Designing an antibody Fv against a Salvia late embryogenesis abundant protein

A tryptophan on a strand is the landmark of this site on late embryogenesis abundant protein D-34-like from Salvia. The site also takes in helices and loops that mix hydrophobic and polar side chains. All structures and binding effects described here are predicted by computer, and none has been measured.

Target sequence: MNTNEEESPKAAEPIKYGDVFSVSGELAAAPIAPQDAAAVAAAEKSVLGVTPRSGVALVMKSAAEHNEQHGFVRHDDVTAAVKESGTEIAETTVVGHRLISESVGGQLLWRFTMDE

Starting Fv: VH: DVQLQESGPSLVKPSQTLSLTCSVTGDSIDSTFWSWIRKFPGNRLEYMGYVFLNDITFYNPSLKSRISITRDTSKNQYYLDLNSVTTEDTATYYCANRQLRYWGQGTLVTVSA VL: DIVLTQSPATLSVTPGNSVSLSCRASQSISNYLHWYQQKSHESPRLLIKFASTRLSGIPSRFSGSGSGTDFTLSINSVETEDFGMYFCQQSFQLPPTFGGGTKLEIK

Folding the sequences together gives this model.
Amino acid sequence: MNTNEEESPKAAEPIKYGDVFSVSGELAAAPIAPQDAAAVAAAEKSVLGVTPRSGVALVMKSAAEHNEQHGFVRHDDVTAAVKESGTEIAETTVVGHRLISESVGGQLLWRFTMDE
Amino acid sequence: DVQLQESGPSLVKPSQTLSLTCSVTGDSIDSTFWSWIRKFPGNRLEYMGYVFLNDITFYNPSLKSRISITRDTSKNQYYLDLNSVTTEDTATYYCANRQLRYWGQGTLVTVSA
Amino acid sequence: DIVLTQSPATLSVTPGNSVSLSCRASQSISNYLHWYQQKSHESPRLLIKFASTRLSGIPSRFSGSGSGTDFTLSINSVETEDFGMYFCQQSFQLPPTFGGGTKLEIK
């Protein structure tokens, strides 16, 4: 089986959660997978009604697309963190703002605000 | 190892656009997101923003629409443009990788008439 | 924005003595607090990530502790190369923010 790993001399490494988010442990070393990105995007739409510009799904989608195009992951791949512990989006309303927290595998990826 | 180096003018006049380049060696700019940070006189640090694959960006709301961060994969460089500068934008500007582990050496930009 | 308050602003110490630097967050940030050293004319150097994890190559005399809102950087037996500025930084919420710094200087 030929992989892009042998023929990718430049950015020939997967983009991992630890490369783009401040996470630790096994998650930090895990390549961002396409089904992880899809799960977070679905959760964003379900909970927030939109895919926010400051949300993590857009970053994850780009990273997973890179990993898939270079053969580091397959389209149907999902990380153990998402498969076993899932994703979480928590929202708190403060005066004039929605405060959003996005997590994977129990670890916070980003926290940001949205205006109403 | 990963090295970052800022380049650009050291003096900019008020109302002009401050433009800086960060050159990256030892890693591809496709591998993570890349940040700009500045340090004001008096040692206050401010995170300015980042750029990532597919030109996904984050900009600190304190900078609003004045900031633009772009990249050029073929040169392995990314850029800062800060519009309509004032003397309050005088600072040492740093480029940095993923949440500030590897930093450039910094470049002082003075905004004065 | 999450405000990080560092104290004291200046800490004078004789080499060989131990010190503690404080960083307090305006709201809980769990352990998403990182410590940097910056010497004159140098860029910041990451020392401690996630409150207590020392980076490879950082001397063992540096240690970090705390969670939630109160964090401490400890330096046991300060050496002459340790003098400079120390900053804390949070990665809990966008935008990342920094403390105002503590200057560690020779007494």
């Amino acid at each position: 089986m030929n992989t892009n790993e042998e023929e990718s001399p430049k950015a020939a490494e997967p983009i991992k959660y630890g490369d783009v988010f401040s996470v630790s442990g096994e998650l930090a070393a895990a390549p961002i997978a396409p089904q992880d990105a899809a799960a977070v995007a679905a959760a964003e739409k379900s909970v927030l009604g939109v895919t926010p510009r400051s949300g993590v799904a857009l970053v994850m989608k780009s990273a997973a697309e890179h990993n898939e195009q270079h053969g580091f992951v397959r389209h149907d791949d999902v990380t153990a963190a998402v498969k076993e512990s899932g994703t979480e989006i928590a929202e708190t309303t403060v005066v004039g703002h929605r405060l959003i927290s996005e997590s994977v595998g129990g670890q916070l990826l980003w926290r940001f605000t949205m205006d109403e | 190892d990963v090295q970052l180096q800022e380049s650009g003018p050291s003096l900019v006049k008020p109302s002009q656009t401050l433009s800086l380049t960060c050159s990256v060696t030892g890693d591809s700019i496709d591998s993570t997101f890349w940040s700009w940070i500045r340090k004001f006189p008096g040692n206050r640090l401010e995170y300015m923003g980042y750029v990532f694959l597919n030109d996904i960006t984050f900009y600190n709301p304190s900078l609003k629409s004045r900031i633009s961060i772009t990249r050029d994969t073929s040169k392995n460089q990314y850029y800062l443009d800060l519009n309509s500068v004032t003397t309050e934008d005088t600072a040492t500007y740093y480029c940095a990788n993923r949440q500030l582990r590897y930093w450039g050496q910094g470049t002082l930009v003075t905004v004065s008439a | 924005d999450i405000v990080l308050t560092q104290s004291p602003a200046t800490l004078s110490v004789t080499p060989g003595n131990s010190v503690s630097l404080s960083c307090r967050a305006s709201q809980s940030i769990s352990n998403y607090l990182h410590w940097y050293q910056q010497k004159s004319h140098e860029s910041p150097r990451l020392l401690i990530k996630f409150a207590s994890t020392r980076l490879s190559g950082i001397p063992s005399r540096f240690s970090g502790s705390g969670s939630g809102t109160d964090f401490t950087l400890s330096i046991n037996s300060v050496e002459t190369e340790d003098f400079g500025m120390y900053f804390c930084q949070q990665s809990f919420q966008l935008p990342p923010t920094f403390g105002g710094g503590t200057k560690l200087e020779i007494k």

Numbering is sequential along each chain. Initially, heavy-chain F33 and Y50 and light-chain L94 surround target W110, while CDR-H2 lies against the helix bearing target V59 and S62. Each candidate is compared with the parent sequence, meaning the best design so far.

What does heavy-chain F52->N do in CDR-H2?

Result: Predicted affinity is lower. The phenylalanine rests against target I15, V20, V59, S62 and A63, whereas the asparagine candidate cannot be placed reliably. A small polar amide probably suits this largely hydrophobic patch poorly.

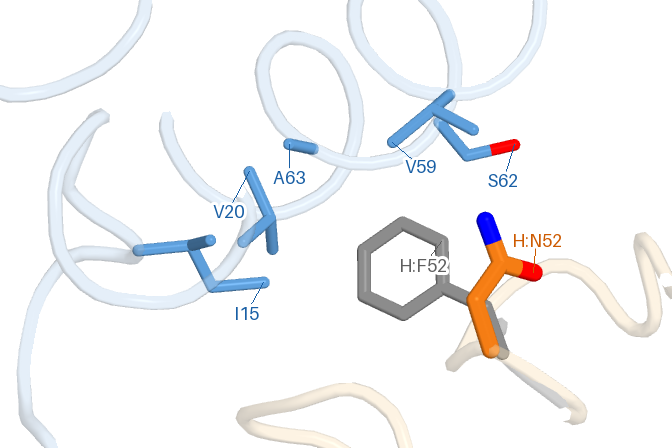
Heavy-chain F52->N laid onto the parent's pose, with the old side chain gray, the new one orange and target I15, V20, V59, S62 and A63 blue. Each close-up shows one of several predicted models, with close polar atoms joined by dashes; the text goes by what most predictions agree on, which may be fewer bonds.

How does heavy-chain S31->L fare in CDR-H1?

Result: It comes out behind in the prediction. Serine only grazes target I15 and D19, and with leucine the binding geometry is uncertain. The added bulk may be hard to accommodate.

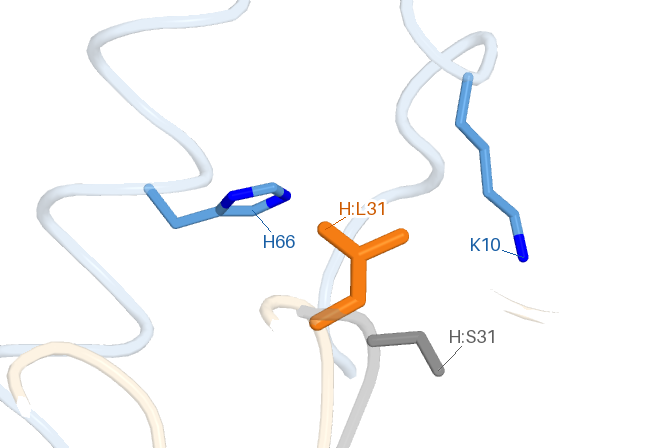
Heavy-chain S31->L with target K10 and H66.

What follows from heavy-chain F33->L, in the same loop?

Result: The modelled interface improves greatly, and the mutation joins the parent sequence. Phenylalanine touches target V20 and W110, while leucine keeps only V20. The lost contact does not explain the gain, but a smaller, still hydrophobic side chain may fit more comfortably.

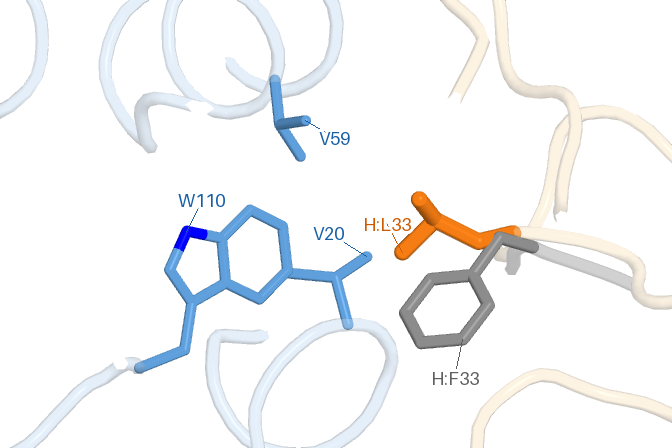
Heavy-chain F33->L with target V20, V59 and W110.

Does light-chain S30->Y in CDR-L1 make a difference?

Result: The candidate is inferior by the score. Neither residue makes lasting contact with the target, so the contacts offer no explanation.

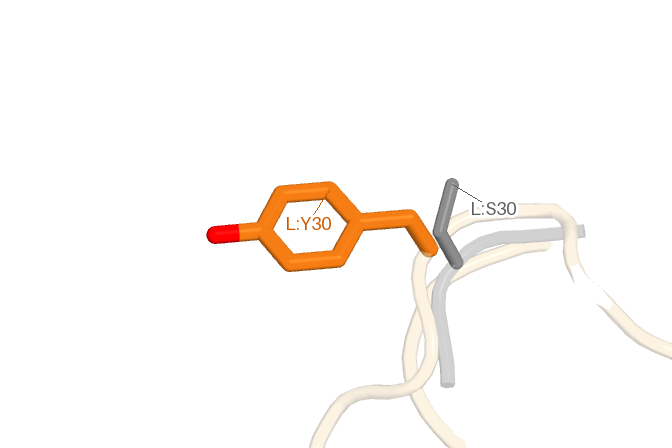
Light-chain S30->Y, with no target residue near enough to show.

What happens with light-chain L94->R in CDR-L3?

Result: It is predicted to strengthen binding and is carried forward. Arginine preserves leucine's packing against target W110 and F112 and the backbone-to-backbone hydrogen bond with target R111. It also reaches target S54, touching it and hydrogen bonding to its backbone. Its long stem plausibly stands in for leucine while its tip adds polar contact.

Elsewhere, heavy-chain R98 gains packing against target F21 and hydrogen bonds to target S22 and the G18 backbone, while light-chain F92 loses a backbone hydrogen bond with target R111.

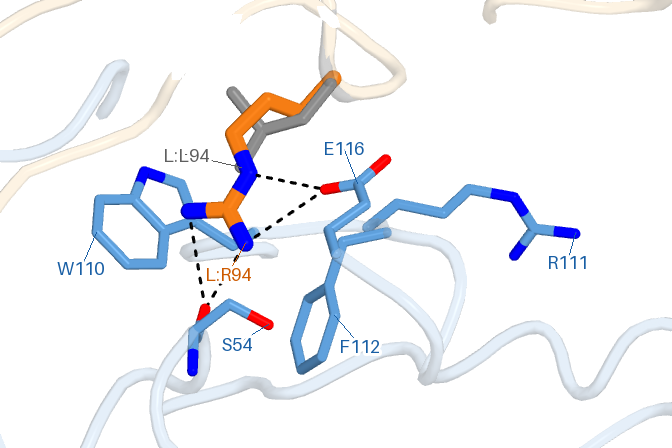
Light-chain L94->R with target S54, W110, R111, F112 and E116.

How does the interface respond to heavy-chain L53->N in CDR-H2?

Result: The modelled interface deteriorates sharply. Leucine lies against target S62 and H66, and asparagine trades that packing for a hydrogen bond to S62. The Fv shifts, heavy-chain N54 loses its own bond to target S62, and heavy-chain R98 lets go of target G18 and F21. Leucine's packing may help hold the loop in place.

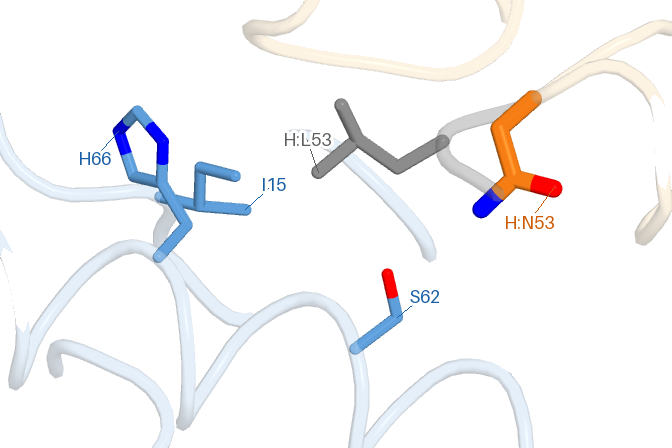
Heavy-chain L53->N with target I15, S62 and H66.

What is the effect of heavy-chain F52->L?

Result: Predicted affinity is far lower. The parent's ring contacts target I15, V20, V59 and A63, but no dependable arrangement emerges with leucine. Since asparagine also falls behind, the ring's size and shape probably matter in addition to its hydrophobicity.

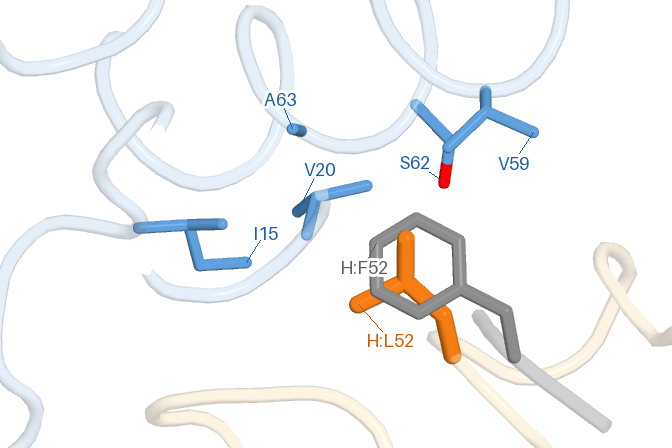
Heavy-chain F52->L with target I15, V20, V59, S62 and A63.

Where does light-chain F92->Y in CDR-L3 leave the design?

Result: The prediction is essentially unchanged, and phenylalanine stays. Both rings lean on target L108 and R111, so the added hydroxyl appears to matter little.

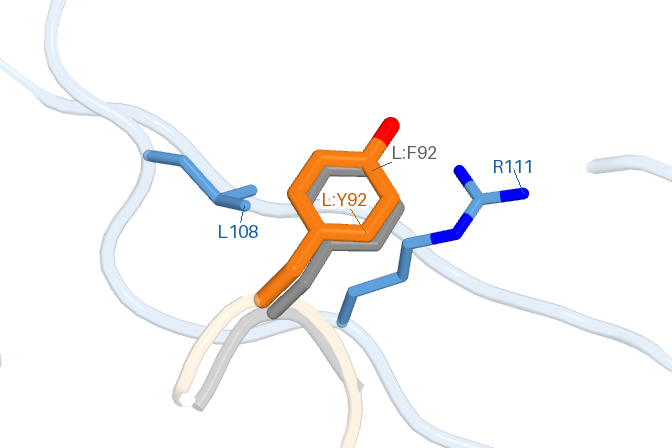
Light-chain F92->Y with target L108 and R111.

What about the neighbouring mutation, light-chain S91->T?

Result: It is about level by the score and is not adopted. Serine brushes target S22, and threonine forms a hydrogen bond to it without evident benefit.

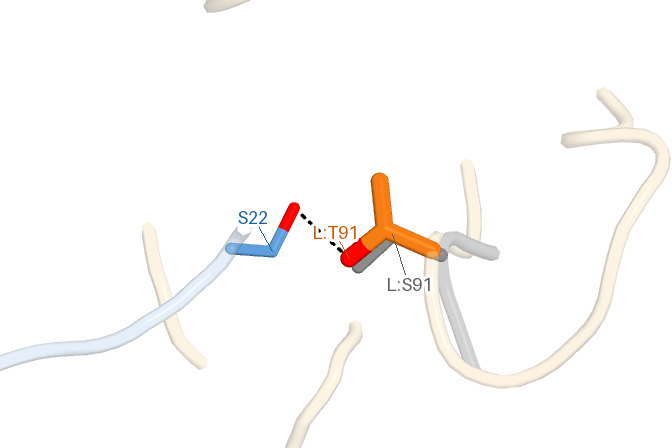
Light-chain S91->T with target S22.

How does heavy-chain L33->K compare with the parent sequence?

Result: It comes out far behind in the prediction. Lysine retains the packing against target V20 and adds a hydrogen bond to its backbone. Heavy-chain R98 exchanges its bond to target G18 for a salt bridge with target D19, and heavy-chain Q99 engages target F21 and S22. However, heavy-chain Y50 loses target W110, and heavy-chain F52 loses target I15. A charge in these hydrophobic surroundings probably costs more than the new contacts repay.

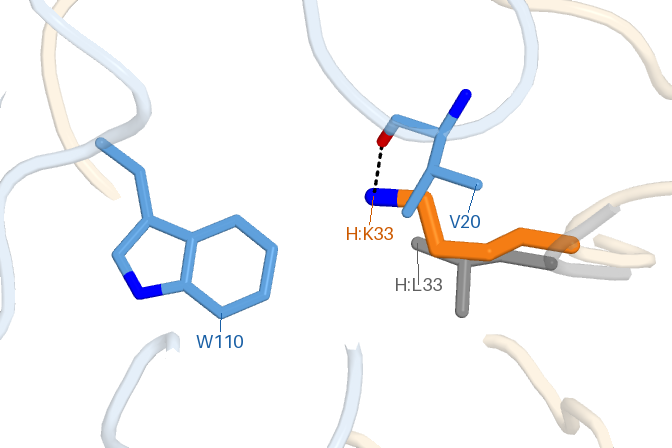
Heavy-chain L33->K with target V20 and W110.

What does heavy-chain S31->Y bring?

Result: It is predicted to weaken binding. Tyrosine rests on target K10, replacing serine's faint contact with target I15 and D19. Together with the leucine result, this suggests that bulk is unhelpful here.

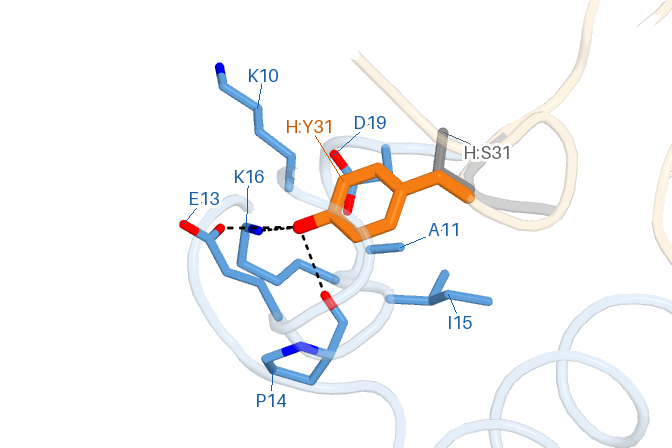
Heavy-chain S31->Y with target K10, A11, E13, P14, I15, K16 and D19.

How does heavy-chain L33->T turn out?

Result: Predicted affinity is lower. Threonine only skims target D19 and V20, giving up leucine's packing, and light-chain R94 stops packing against target S54. Position 33 seems to favor a medium-sized hydrophobic side chain, with threonine too short and polar, phenylalanine too bulky and lysine unsuitably charged.

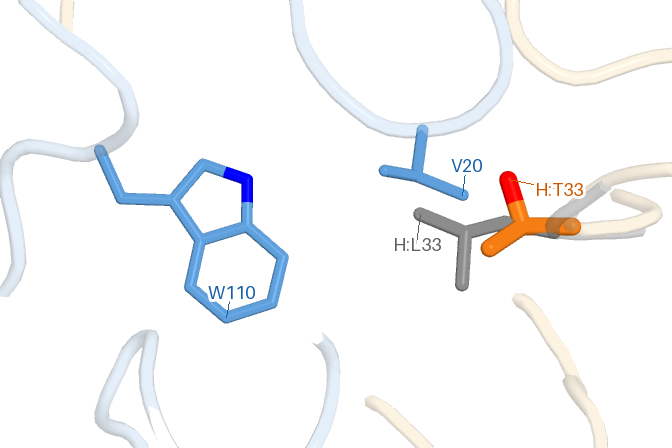
Heavy-chain L33->T with target V20 and W110.

What comes of light-chain S91->M?

Result: The modelled interface deteriorates. Like serine, methionine hardly meets target S22, and heavy-chain R98 loses its hydrogen bond to the target G18 backbone. Because threonine is tolerated, methionine's length may be disturbing nearby residues.

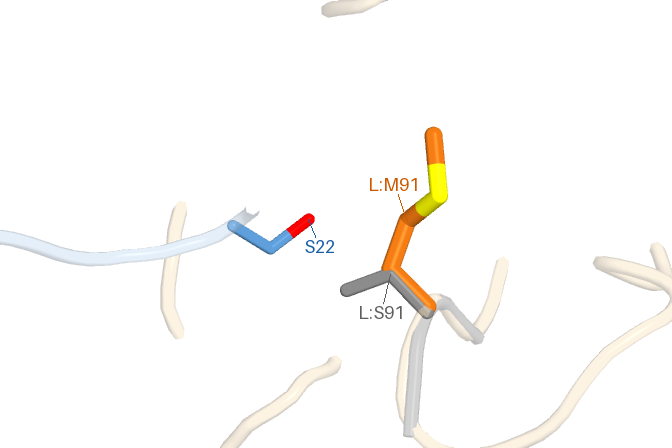
Light-chain S91->M with target S22.

How does the design fare with heavy-chain F52->T?

Result: It is far inferior by the score. The ring's packing against target I15, V20, V59 and A63 dwindles to a glancing contact with V59. Heavy-chain L53 moves from target H66 to A63, perhaps leaning into the vacated space. All the replacements at position 52 point to a need for the large ring.

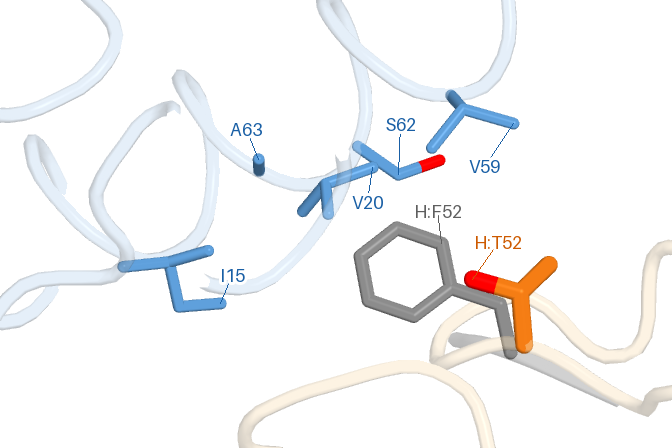
Heavy-chain F52->T with target I15, V20, V59, S62 and A63.

Does heavy-chain W34->Y in CDR-H1 change the prediction?

Result: This candidate comes out ahead in the prediction and becomes the parent sequence. Neither ring touches the target consistently, so the effect is probably indirect, through CDR-H3. There, heavy-chain R98 gives up its bond to the target G18 backbone and its packing against target V20 and F21, and forms a salt bridge with target D19. Heavy-chain Q99 settles against target F21 and hydrogen bonds to target S22. The same gains accompany heavy-chain L33->K, but here the CDR-H2 packing survives.

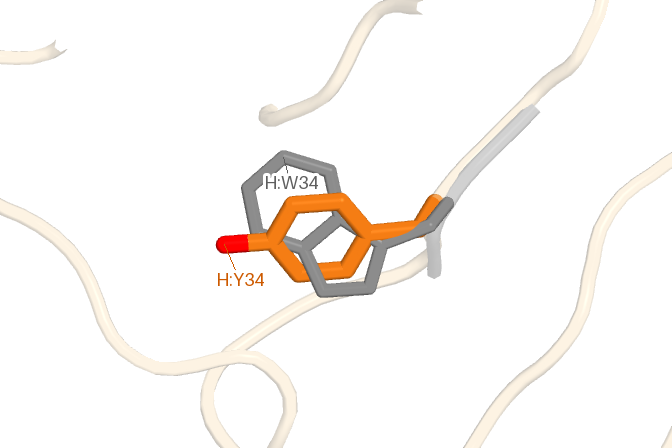
Heavy-chain W34->Y, with no target residue near enough to show.

What does heavy-chain D30->E do in CDR-H1?

Result: Predicted affinity is about the same, and aspartate stays. Both acids sit at the fringe of target I15 and H66. Light-chain Y32 gains a hydrogen bond to the target L108 backbone, to no clear advantage.

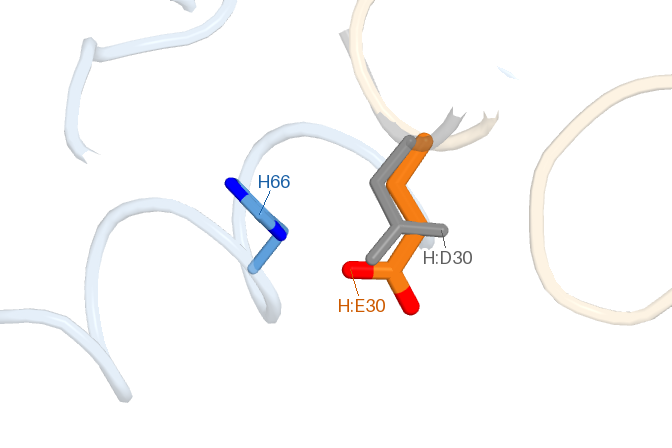
Heavy-chain D30->E with target H66.

The best design overall carries heavy-chain F33->L and W34->Y with light-chain L94->R. It is far superior to the starting Fv by the score, and its interface is modelled with confidence.

Final Fv: VH: DVQLQESGPSLVKPSQTLSLTCSVTGDSIDSTLYSWIRKFPGNRLEYMGYVFLNDITFYNPSLKSRISITRDTSKNQYYLDLNSVTTEDTATYYCANRQLRYWGQGTLVTVSA VL: DIVLTQSPATLSVTPGNSVSLSCRASQSISNYLHWYQQKSHESPRLLIKFASTRLSGIPSRFSGSGSGTDFTLSINSVETEDFGMYFCQQSFQRPPTFGGGTKLEIK

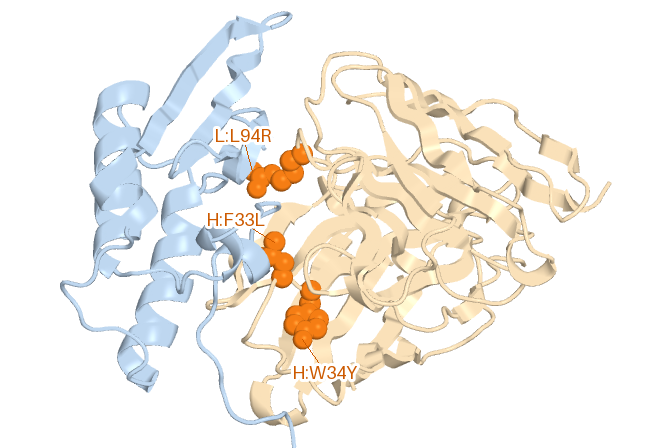
The whole final complex, with the target pale blue, the binder pale orange and the side chains that differ from the start as orange spheres.

Against this target, the predictions favor a closely fitted hydrophobic centre: heavy-chain F52 on target I15, V20, V59 and A63, heavy-chain L33 on target V20, and heavy-chain L53 on target S62 and H66. On the strand side, they favor arginine at light-chain 94, spanning target W110, F112 and S54, and accept phenylalanine or tyrosine at light-chain 92. Tyrosine at heavy-chain 34 appears to help heavy-chain R98 and Q99 engage target D19, F21 and S22.

The predictions disfavor smaller replacements for heavy-chain F52, polar or charged residues in place of heavy-chain L33 and L53, and bulky ones in place of heavy-chain S31 or light-chain S30 and S91. An added hydrogen bond is not expected to help when it comes at the expense of the central packing.